A glutamine, able both to give and to accept hydrogen bonds, sits on a loop at the binding site of an AMMECR1 domain-containing protein from unclassified Candidatus Gracilibacteria. This protein is the target of a 63-residue minibinder. All structures and binding effects described here are computed estimates that await experimental confirmation.

Target sequence: MHEVVRKTLQIYLRERRVLGHSDFPQDDLSYLNEKNAVFVTLYFGGKVIASQGRINCKKENTLYECVDLALACLTDPRFAENLKNPDLLDQINIRVDTFAPSSRRILRNISELNVRDEGIIFLSQNLGKLSVILPNMIKENPTSEAYFELAKQKAGISAELTNADYVIYALKTTVSSDF

Starting binder sequence: MSNNNKEFIKEARKYLKKAKKEAKKLAKKGFDKASIRFRYKAGEELTYVYDFKNGKLIRTELR

Here is the predicted structure of the unmutated complex.
């Protein structure tokens, strides 16, 4: 999957062409038969410079979802700040997380999170806010509470939440990365 | 990320509003529990479970 992202970005930046299934090797064509959620994370100098993902597959299949989200990374202001020309693209690192939408599970309480191999989806229905913390994104003191507080921060919520109007999902992802 | 999940967020807000409205109706009828289930467009289900005592909401659980 990370190779799909790299090829998509390379060809788009050079040629302004959006790749289709015929542009990918046979081994990638299995993704045409899946409708998985995809998250793309781009790194430059050890820092995240783009993060784009959906918790459901919007495109027809996982391959086209990955292509679309790779292109969406170009809209992140941090991407333009760090990649001022396409030649620097070789210096980025790529992480792609995938999961079946049906595999996410509702947590009744944050202590149910397995911090070793799960991330979270935080949803405040009342505030209309959603954030995702992918598995293993907290390196120091990875506690379930740290995941919850980071998710609130990413959603732009600083106030105390009441216990009535939010949902936490646990998720496991399949990771493809070049690092 | 703000635009990527807008459709899901809109759907989730709609179901919350419907759940609260139905829960109020059931509480007024004197039920001590309301269970309202929704199927999202993506196929997963979410159930709002409300417990009432003397017509007052005392617990919410999501499944």
């Amino acid at each position: 999957m990370h190779e799909v992202v790299r090829k998509t970005l390379q060809i788009y930046l050079r040629e302004r062409r959006v790749l289709g299934h015929s542009d990918f090797p046979q081994d990638d064509l299995s993704y045409l038969n899946e409708k998985n959620a995809v998250f793309v994370t781009l790194y430059f100098g050890g820092k995240v410079i783009a993060s784009q993902g959906r918790i459901n597959c919007k495109k027809e299949n996982t391959l086209y979802e990955c292509v679309d989200l790779a292109l969406a990374c170009l809209t992140d202001p941090r991407f333009a700040e760090n990649l001022k020309n396409p030649d620097l693209l070789d210096q980025i690192n790529i992480r792609v997380d995938t999961f079946a939408p049906s595999s996410r599970r509702i947590l009744r309480n944050i202590s149910e999170l397995n911090v070793r191999d799960e991330g979270i989806i935080f949803l405040s229905q009342n505030l209309g806010k959603l954030s995702v913390i992918l598995p293993n994104m907290i390196k120091e003191n990875p506690t379930s509470e740290a995941y919850f507080e980071l998710a609130k921060q990413k959603a732009g919520i600083s106030a105390e939440l009441t216990n009535a109007d939010y949902v936490i999902y646990a998720l496991k992802t399949t990771v493809s990365s070049d690092f | 990320m703000s635009n990527n999940n807008k459709e899901f967020i809109k759907e989730a807000r709609k179901y919350l509003k419907k759940a609260k409205k139905e829960a109020k109706k059931l509480a007024k009828k004197g039920f001590d529990k309301a269970s309202i289930r929704f199927r999202y467009k993506a196929g997963e289900e979410l159930t709002y479970v409300y417990d009432f005592k003397n017509g007052k909401l005392i617990r919410t659980e999501l499944r």

Initially, the binder's first helix lies along target I55, L130 and the loop bearing that glutamine, Q125, while its second and third strands meet target R104, I106, R108 and V167. In each round, a script mutates the best design so far, which also serves as the comparison. Mutations always refer to the binder.

In round 1, with M1->L + E44->Y + L46->K + L62->F, predicted association deteriorates sharply. The variant cannot be placed reliably, so its contacts are unknown. Plausible costs are the removal of the salt bridge from binder E44 to target R104, and a charge where binder L46 rests against the hydrophobic target I106.

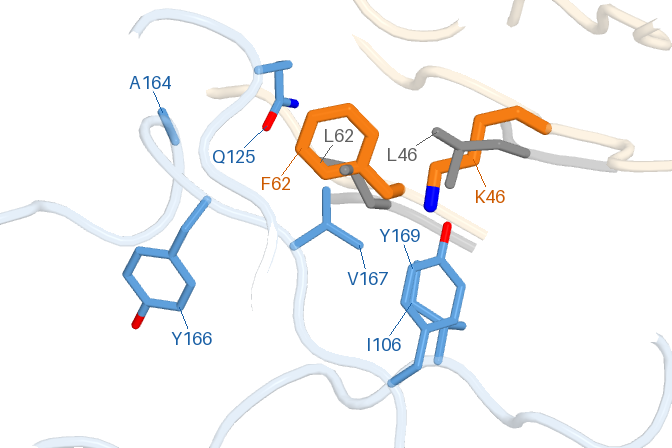
L62->F and L46->K near target I106 and V167, with old side chains gray, new ones orange and target residues blue. Only one of the repeated predictions is pictured each time, with dashes for its possible hydrogen bonds; the description keeps to bonds found in a majority of the models.

When L16->E + E44->S + L46->K + E61->Y is applied in round 2, binding is expected to weaken greatly. No dependable arrangement emerges. The binder gives up the acidic partners of target R104 and R108, and a carboxylate replaces the helix leucine lying against target Q125 and N126; any of these could contribute.

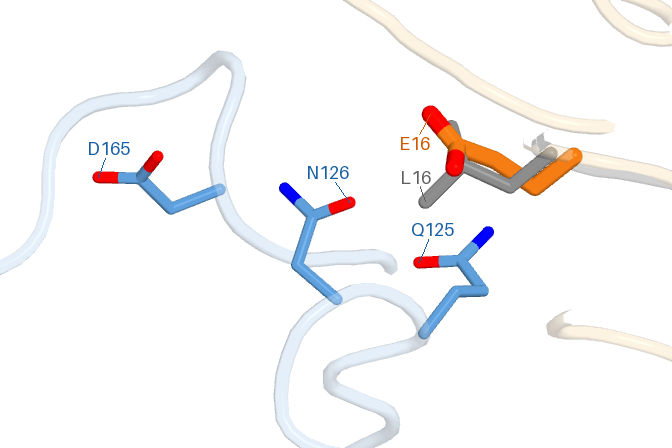
L16->E beside target Q125, N126 and D165.

In round 3, I9->V + A12->S + L16->Y + T60->V is predicted to enhance affinity and is carried forward. On the binder helix, V9 stays against target G128 and L130, S12 gains a hydrogen bond to target Q125, and Y16 keeps the leucine's contacts while bonding to target D165. Binder V60, on the third strand, fits more closely against target A164. The two new hydroxyls appear well suited to this polar surface, although no mutation is tested alone.

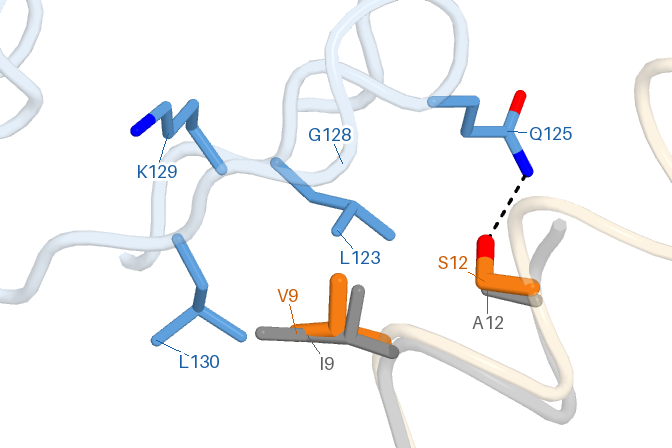
I9->V and A12->S with target L123, Q125, G128 and L130.

For S2->N + V9->H + R13->I + L62->V in round 4, computed affinity is far lower than for the best design so far. The binding geometry is unresolved. Histidine may fit poorly where binder V9 meets target G128 and L130, and isoleucine cannot reproduce the side-chain hydrogen bonds from binder R13 to the backbone of target Q125 and N126.

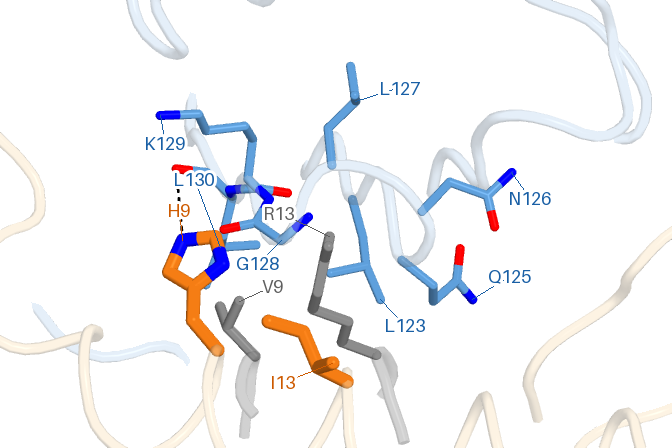
V9->H and R13->I with target Q125, N126, G128 and L130.

Looking at N5->Y + Y16->F + A42->I + L62->K in round 5, the predicted verdict is strongly unfavorable. Without a trustworthy complex, only the old contacts offer clues. The binder loses the N5 amide that bonds to the backbone of target I55 and the Y16 hydroxyl that reaches target D165.

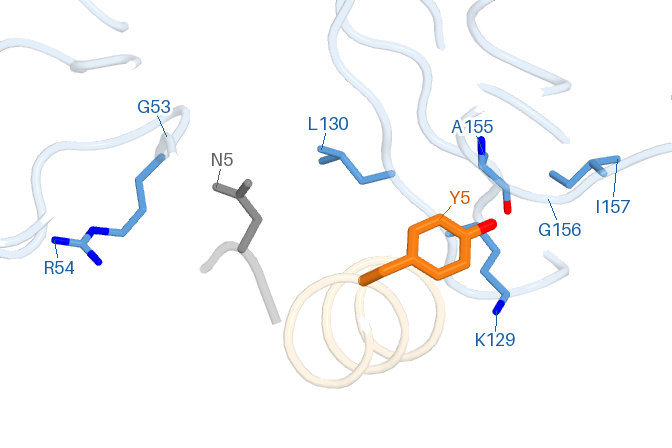
N5->Y near target G53, R54 and L130, with the variant laid onto the earlier design's pose.

In round 6, the binder bearing F8->H + Y16->F + Y40->W + L62->E is predicted to bind far worse. Its position on the target is uncertain. Binder F8 and L62 previously cover target I55, L130 and V167, a hydrophobic surface that histidine and glutamate may suit less well, and the Y16 hydroxyl is again absent.

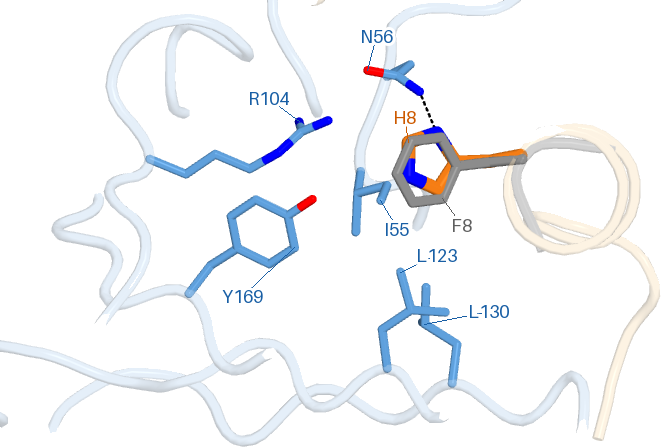
F8->H with target I55, L123 and L130.

With N4->V + N5->L + S12->A + L62->Y in round 7, modelled association deteriorates markedly. No bound orientation is convincing. Three polar side chains on the binder helix become hydrocarbons, which plausibly costs their hydrogen bonds to target Q52 and Q125 and to the backbone of target G53 and I55.

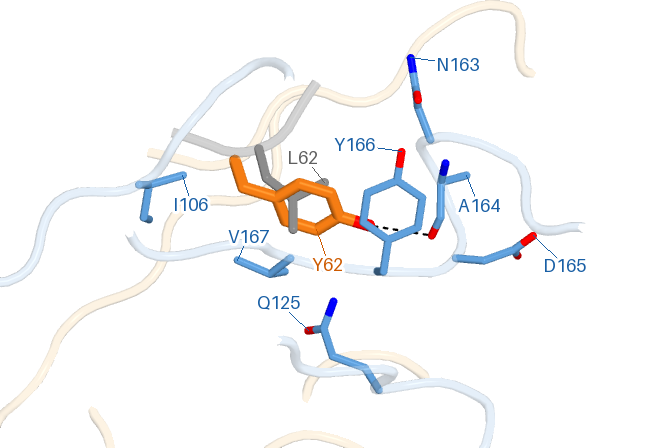
L62->Y among target I106, Y166 and V167.

When V9->A + S12->T + R13->L + Y16->R is applied in round 8, predicted binding weakens severely. The new contacts cannot be assigned. All four mutations fall on the helix face that meets the target's Q125 loop, so they may disturb its fit and its hydrogen bonding together.

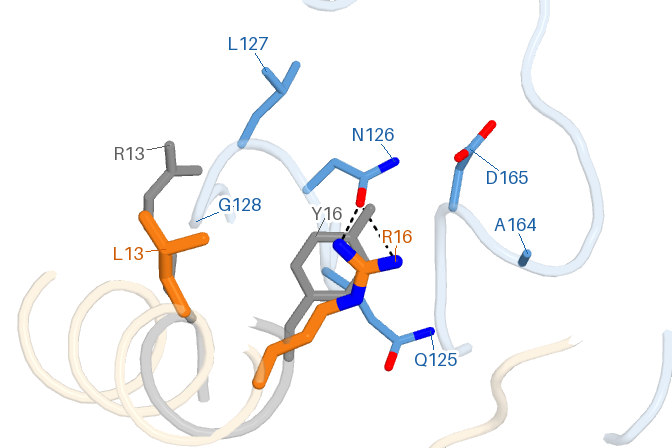
Y16->R and R13->L beside target Q125, N126 and D165.

In round 9, D32->S + L46->I + V60->T is computed to preserve affinity and is not retained. Binder position 32 makes no lasting target contact, position 46 only grazes the surface with either side chain, and T60 rests against target A164 as valine does. This reversion suggests that V60 is not the main source of the gain in round 3.

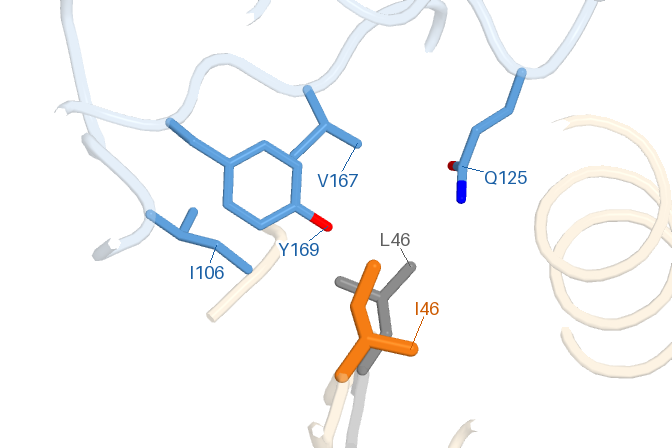
L46->I near target I106, Q125 and V167.

For N4->D + R13->M + E61->R + L62->M in round 10, predicted affinity is similar, and the best design so far stands. Binder D4 and M13 lack their predecessors' hydrogen bonds, and the bond from binder S12 to target Q125 also disappears. However, M62 still covers target V167, and binder V9, Y16 and Y48 settle against target L123, D165 and Q125, respectively. Closer packing may offset the polar losses.

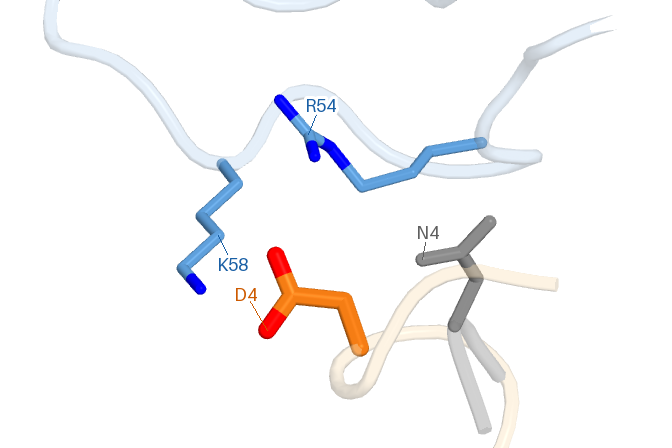
N4->D with target R54 and K58, the old binder laid onto the new pose.

Looking at N5->D + Y48->K + L62->N in round 11, the computed verdict is strongly favorable, and all three mutations are kept. Binder D5 now bonds to the backbone of target N56 as well as I55. On the second strand, K48 maintains a hydrogen bond to target Q125 and adds one to the backbone of target A164. On the third, N62 trades contact with target V167 for a bond to the backbone of target Y166. Each new side chain thus engages the target's main chain, a likely shared reason for the gain, since carboxylates pair well with backbone NH groups and lysine with carbonyls.

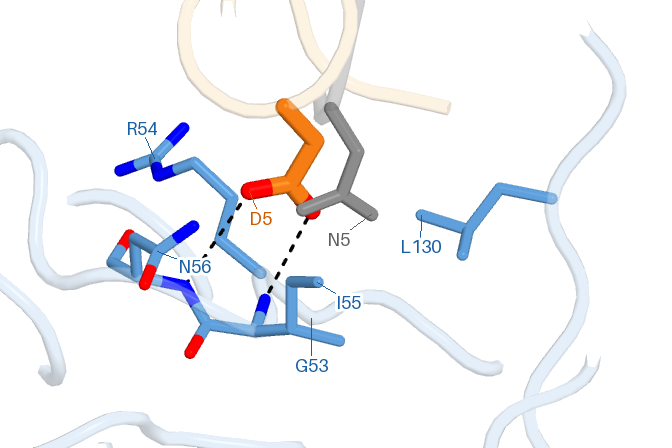
N5->D with target R54, I55, N56 and L130.

In round 12, the binder bearing D5->L + E44->W + L57->Y is expected to hold the target far less well. Binder L5 still touches target R54, I55 and L130 but forms no backbone hydrogen bonds. W44 spreads across target I55, N56, R104, I121 and Y169 and bonds to N56, at the expense of the salt bridge, while binder Y57 stays off the interface. Broader contact apparently fails to replace well-matched polar pairs.

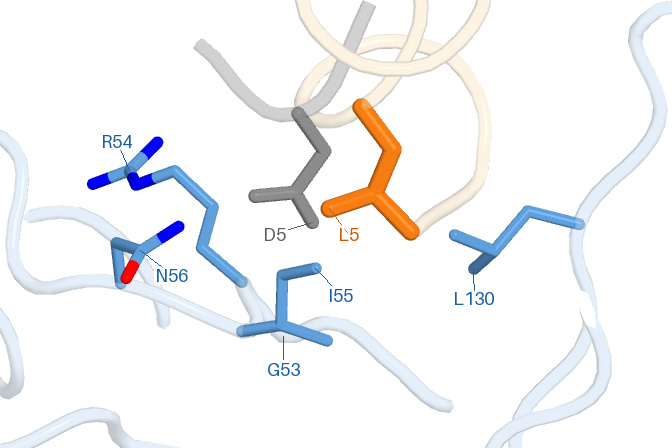
D5->L with target R54, I55, N56 and L130.

With S12->N + Y40->L + K48->Q + E61->L in round 13, predicted association falls steeply. Binder N12 bonds to target Y169 instead of Q125, Q48 loses the lysine's hydrogen bonds, and L61 leaves target R108. The unmutated binder D5 also loses contacts with target I55, N56 and L130, suggesting that changes around Q125 can shift the whole binder.

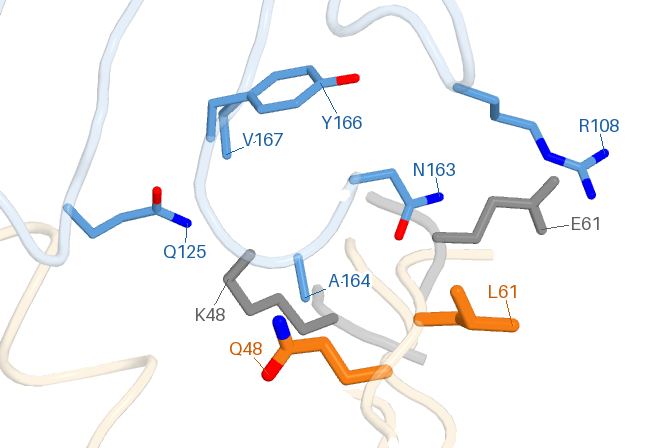
K48->Q and E61->L with target R108, Q125, N163 and A164.

When S2->E + N4->D + D5->W + R63->I is applied in round 14, binding is expected to weaken. Binder W5 reaches a hydrophobic group formed by target F39, I55, L130 and V132, but gives up the aspartate's bonds to the target backbone. As in round 12, added nonpolar contact seems insufficient compensation, though the accompanying mutations may contribute.

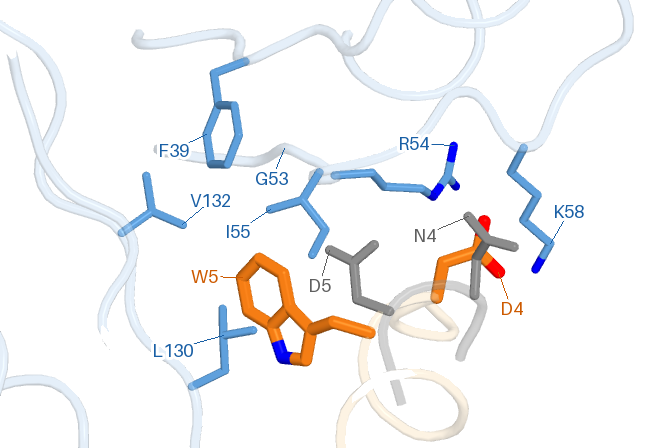
D5->W and N4->D with target F39, R54, I55, K58, L130 and V132.

In round 15, N4->V + E22->I + A42->N + E45->T is modelled as affinity-enhancing and is adopted. Binder V4 lies against target N56 and K58, giving up a hydrogen bond to the N56 backbone, while the other mutated residues touch the target lightly at most. Binder D5 gains a further bond to target N56, and F8 and S12 close onto target L123. The benefit may come from a subtle reseating of the helix, which cannot be assigned to one mutation.

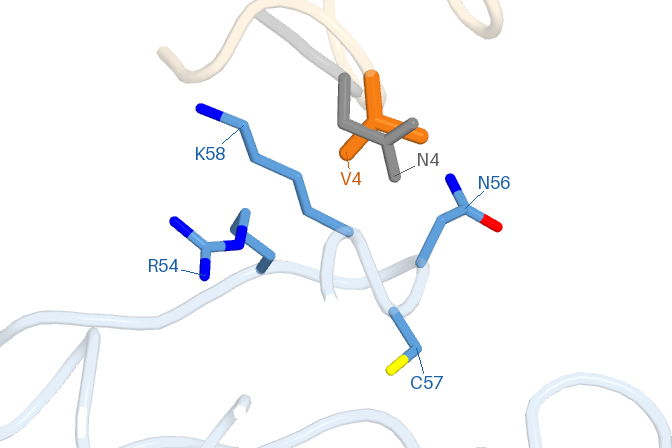
N4->V beside target N56 and K58.

For F8->L + Y16->T + E44->V in round 16, computed affinity is much lower. No reliable complex is obtained. The binder loses the aromatic rings that rest on target I55 and L123 and on the Q125 loop, along with the charge that pairs with target R104; the smaller replacements probably cannot fill these roles.

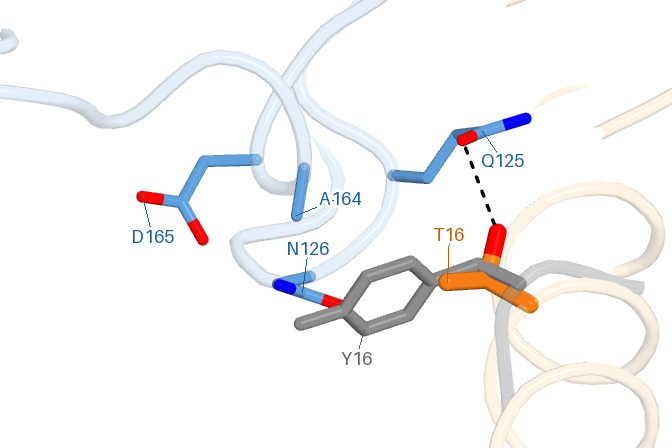
Y16->T near target Q125, N126 and D165.

Looking at V4->A + L46->I + E61->Y + N62->Y in round 17, the predicted verdict is very unfavorable. Binder Y62 contacts target I106 and V167 and bonds to target Q125, but the link to the backbone of target Y166 is gone. Binder I46 shifts from target V167 to I106, and A4 no longer reaches target N56. Binder F8, S12 and Y16 each lose a contact, so extra bulk on the strand may displace the helix.

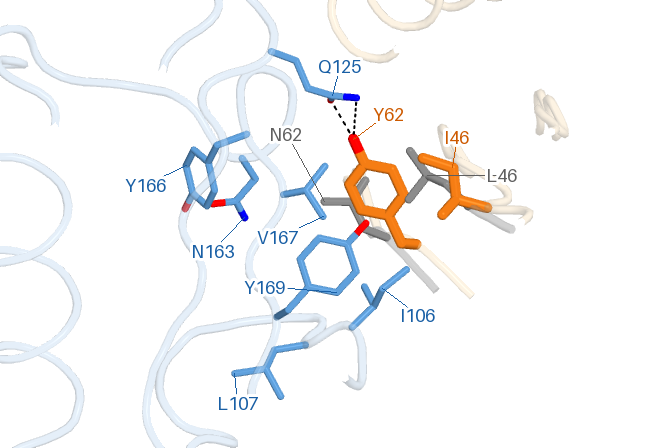
N62->Y and L46->I with target I106, Q125, Y166 and V167.

In round 18, the binder bearing D5->Y + V9->W + S12->L + Y16->S is predicted to bind much more weakly. Its placement is undetermined. Three small helix residues in close contact with the target become bulky, which may cause crowding, while serine is probably too short to reach target D165 from binder position 16.

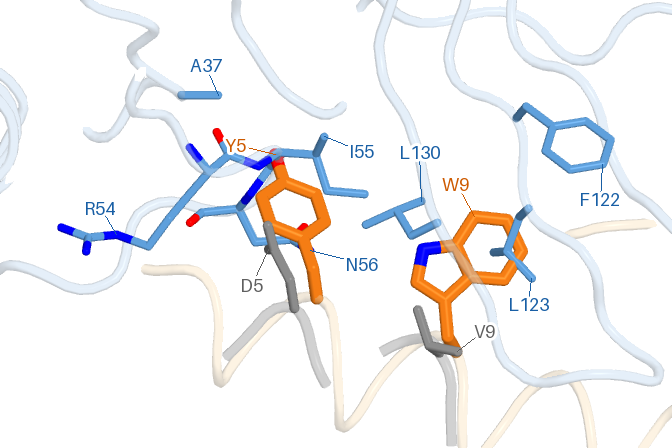
D5->Y and V9->W near target I55, N56, L123 and L130, with the variant laid onto the earlier design's pose.

The best design overall is that of round 15, which also carries the mutations of rounds 3 and 11. Relative to the start, it contains N4->V + N5->D + I9->V + A12->S + L16->Y + E22->I + A42->N + E45->T + Y48->K + T60->V + L62->N. Its interface is modelled with confidence, and its predicted binding is far better than that of the starting design.

Final binder sequence: MSNVDKEFVKESRKYYKKAKKIAKKLAKKGFDKASIRFRYKNGETLTKVYDFKNGKLIRVENR

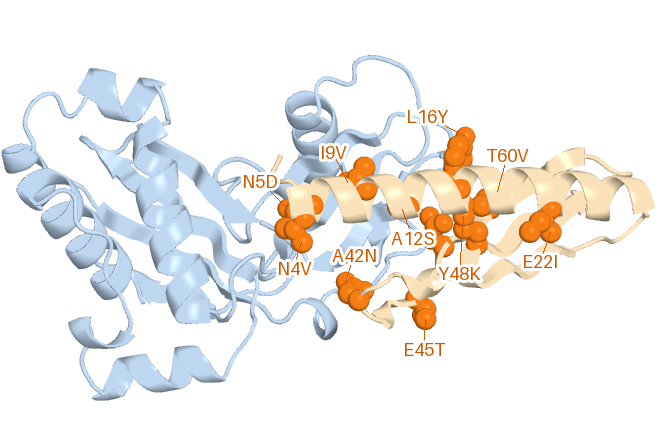
The whole final complex, with the target pale blue, the binder pale orange and side chains that differ from the start shown as orange spheres.

The predictions favor a binder that hydrogen-bonds to target Q125 and the target backbone while covering the hydrophobic residues nearby. On the binder helix, they favor aspartate at position 5 for the backbone of target I55 and N56, a small hydroxyl at 12 for target Q125, and tyrosine at 16 for target D165. Between these, binder F8 and a compact aliphatic residue at 9 cover target I55, L123, G128 and L130. On the binder strands, they favor glutamate at 44 opposite target R104, lysine at 48 bridging target Q125 and the A164 backbone, and asparagine at 62 for the backbone of target Y166. Binder positions 4, 13 and 60 appear more tolerant.

Because the mutations come in groups, these preferences remain inferences. Within that limit, the predictions argue against hydrophobic or aromatic residues at binder position 5, larger residues at 9 or 12, aromatic residues at 62, and removal of the Y16 side chain or the E44 charge. On this target, a wider contact surface is not predicted to help when it comes at the cost of these polar anchors.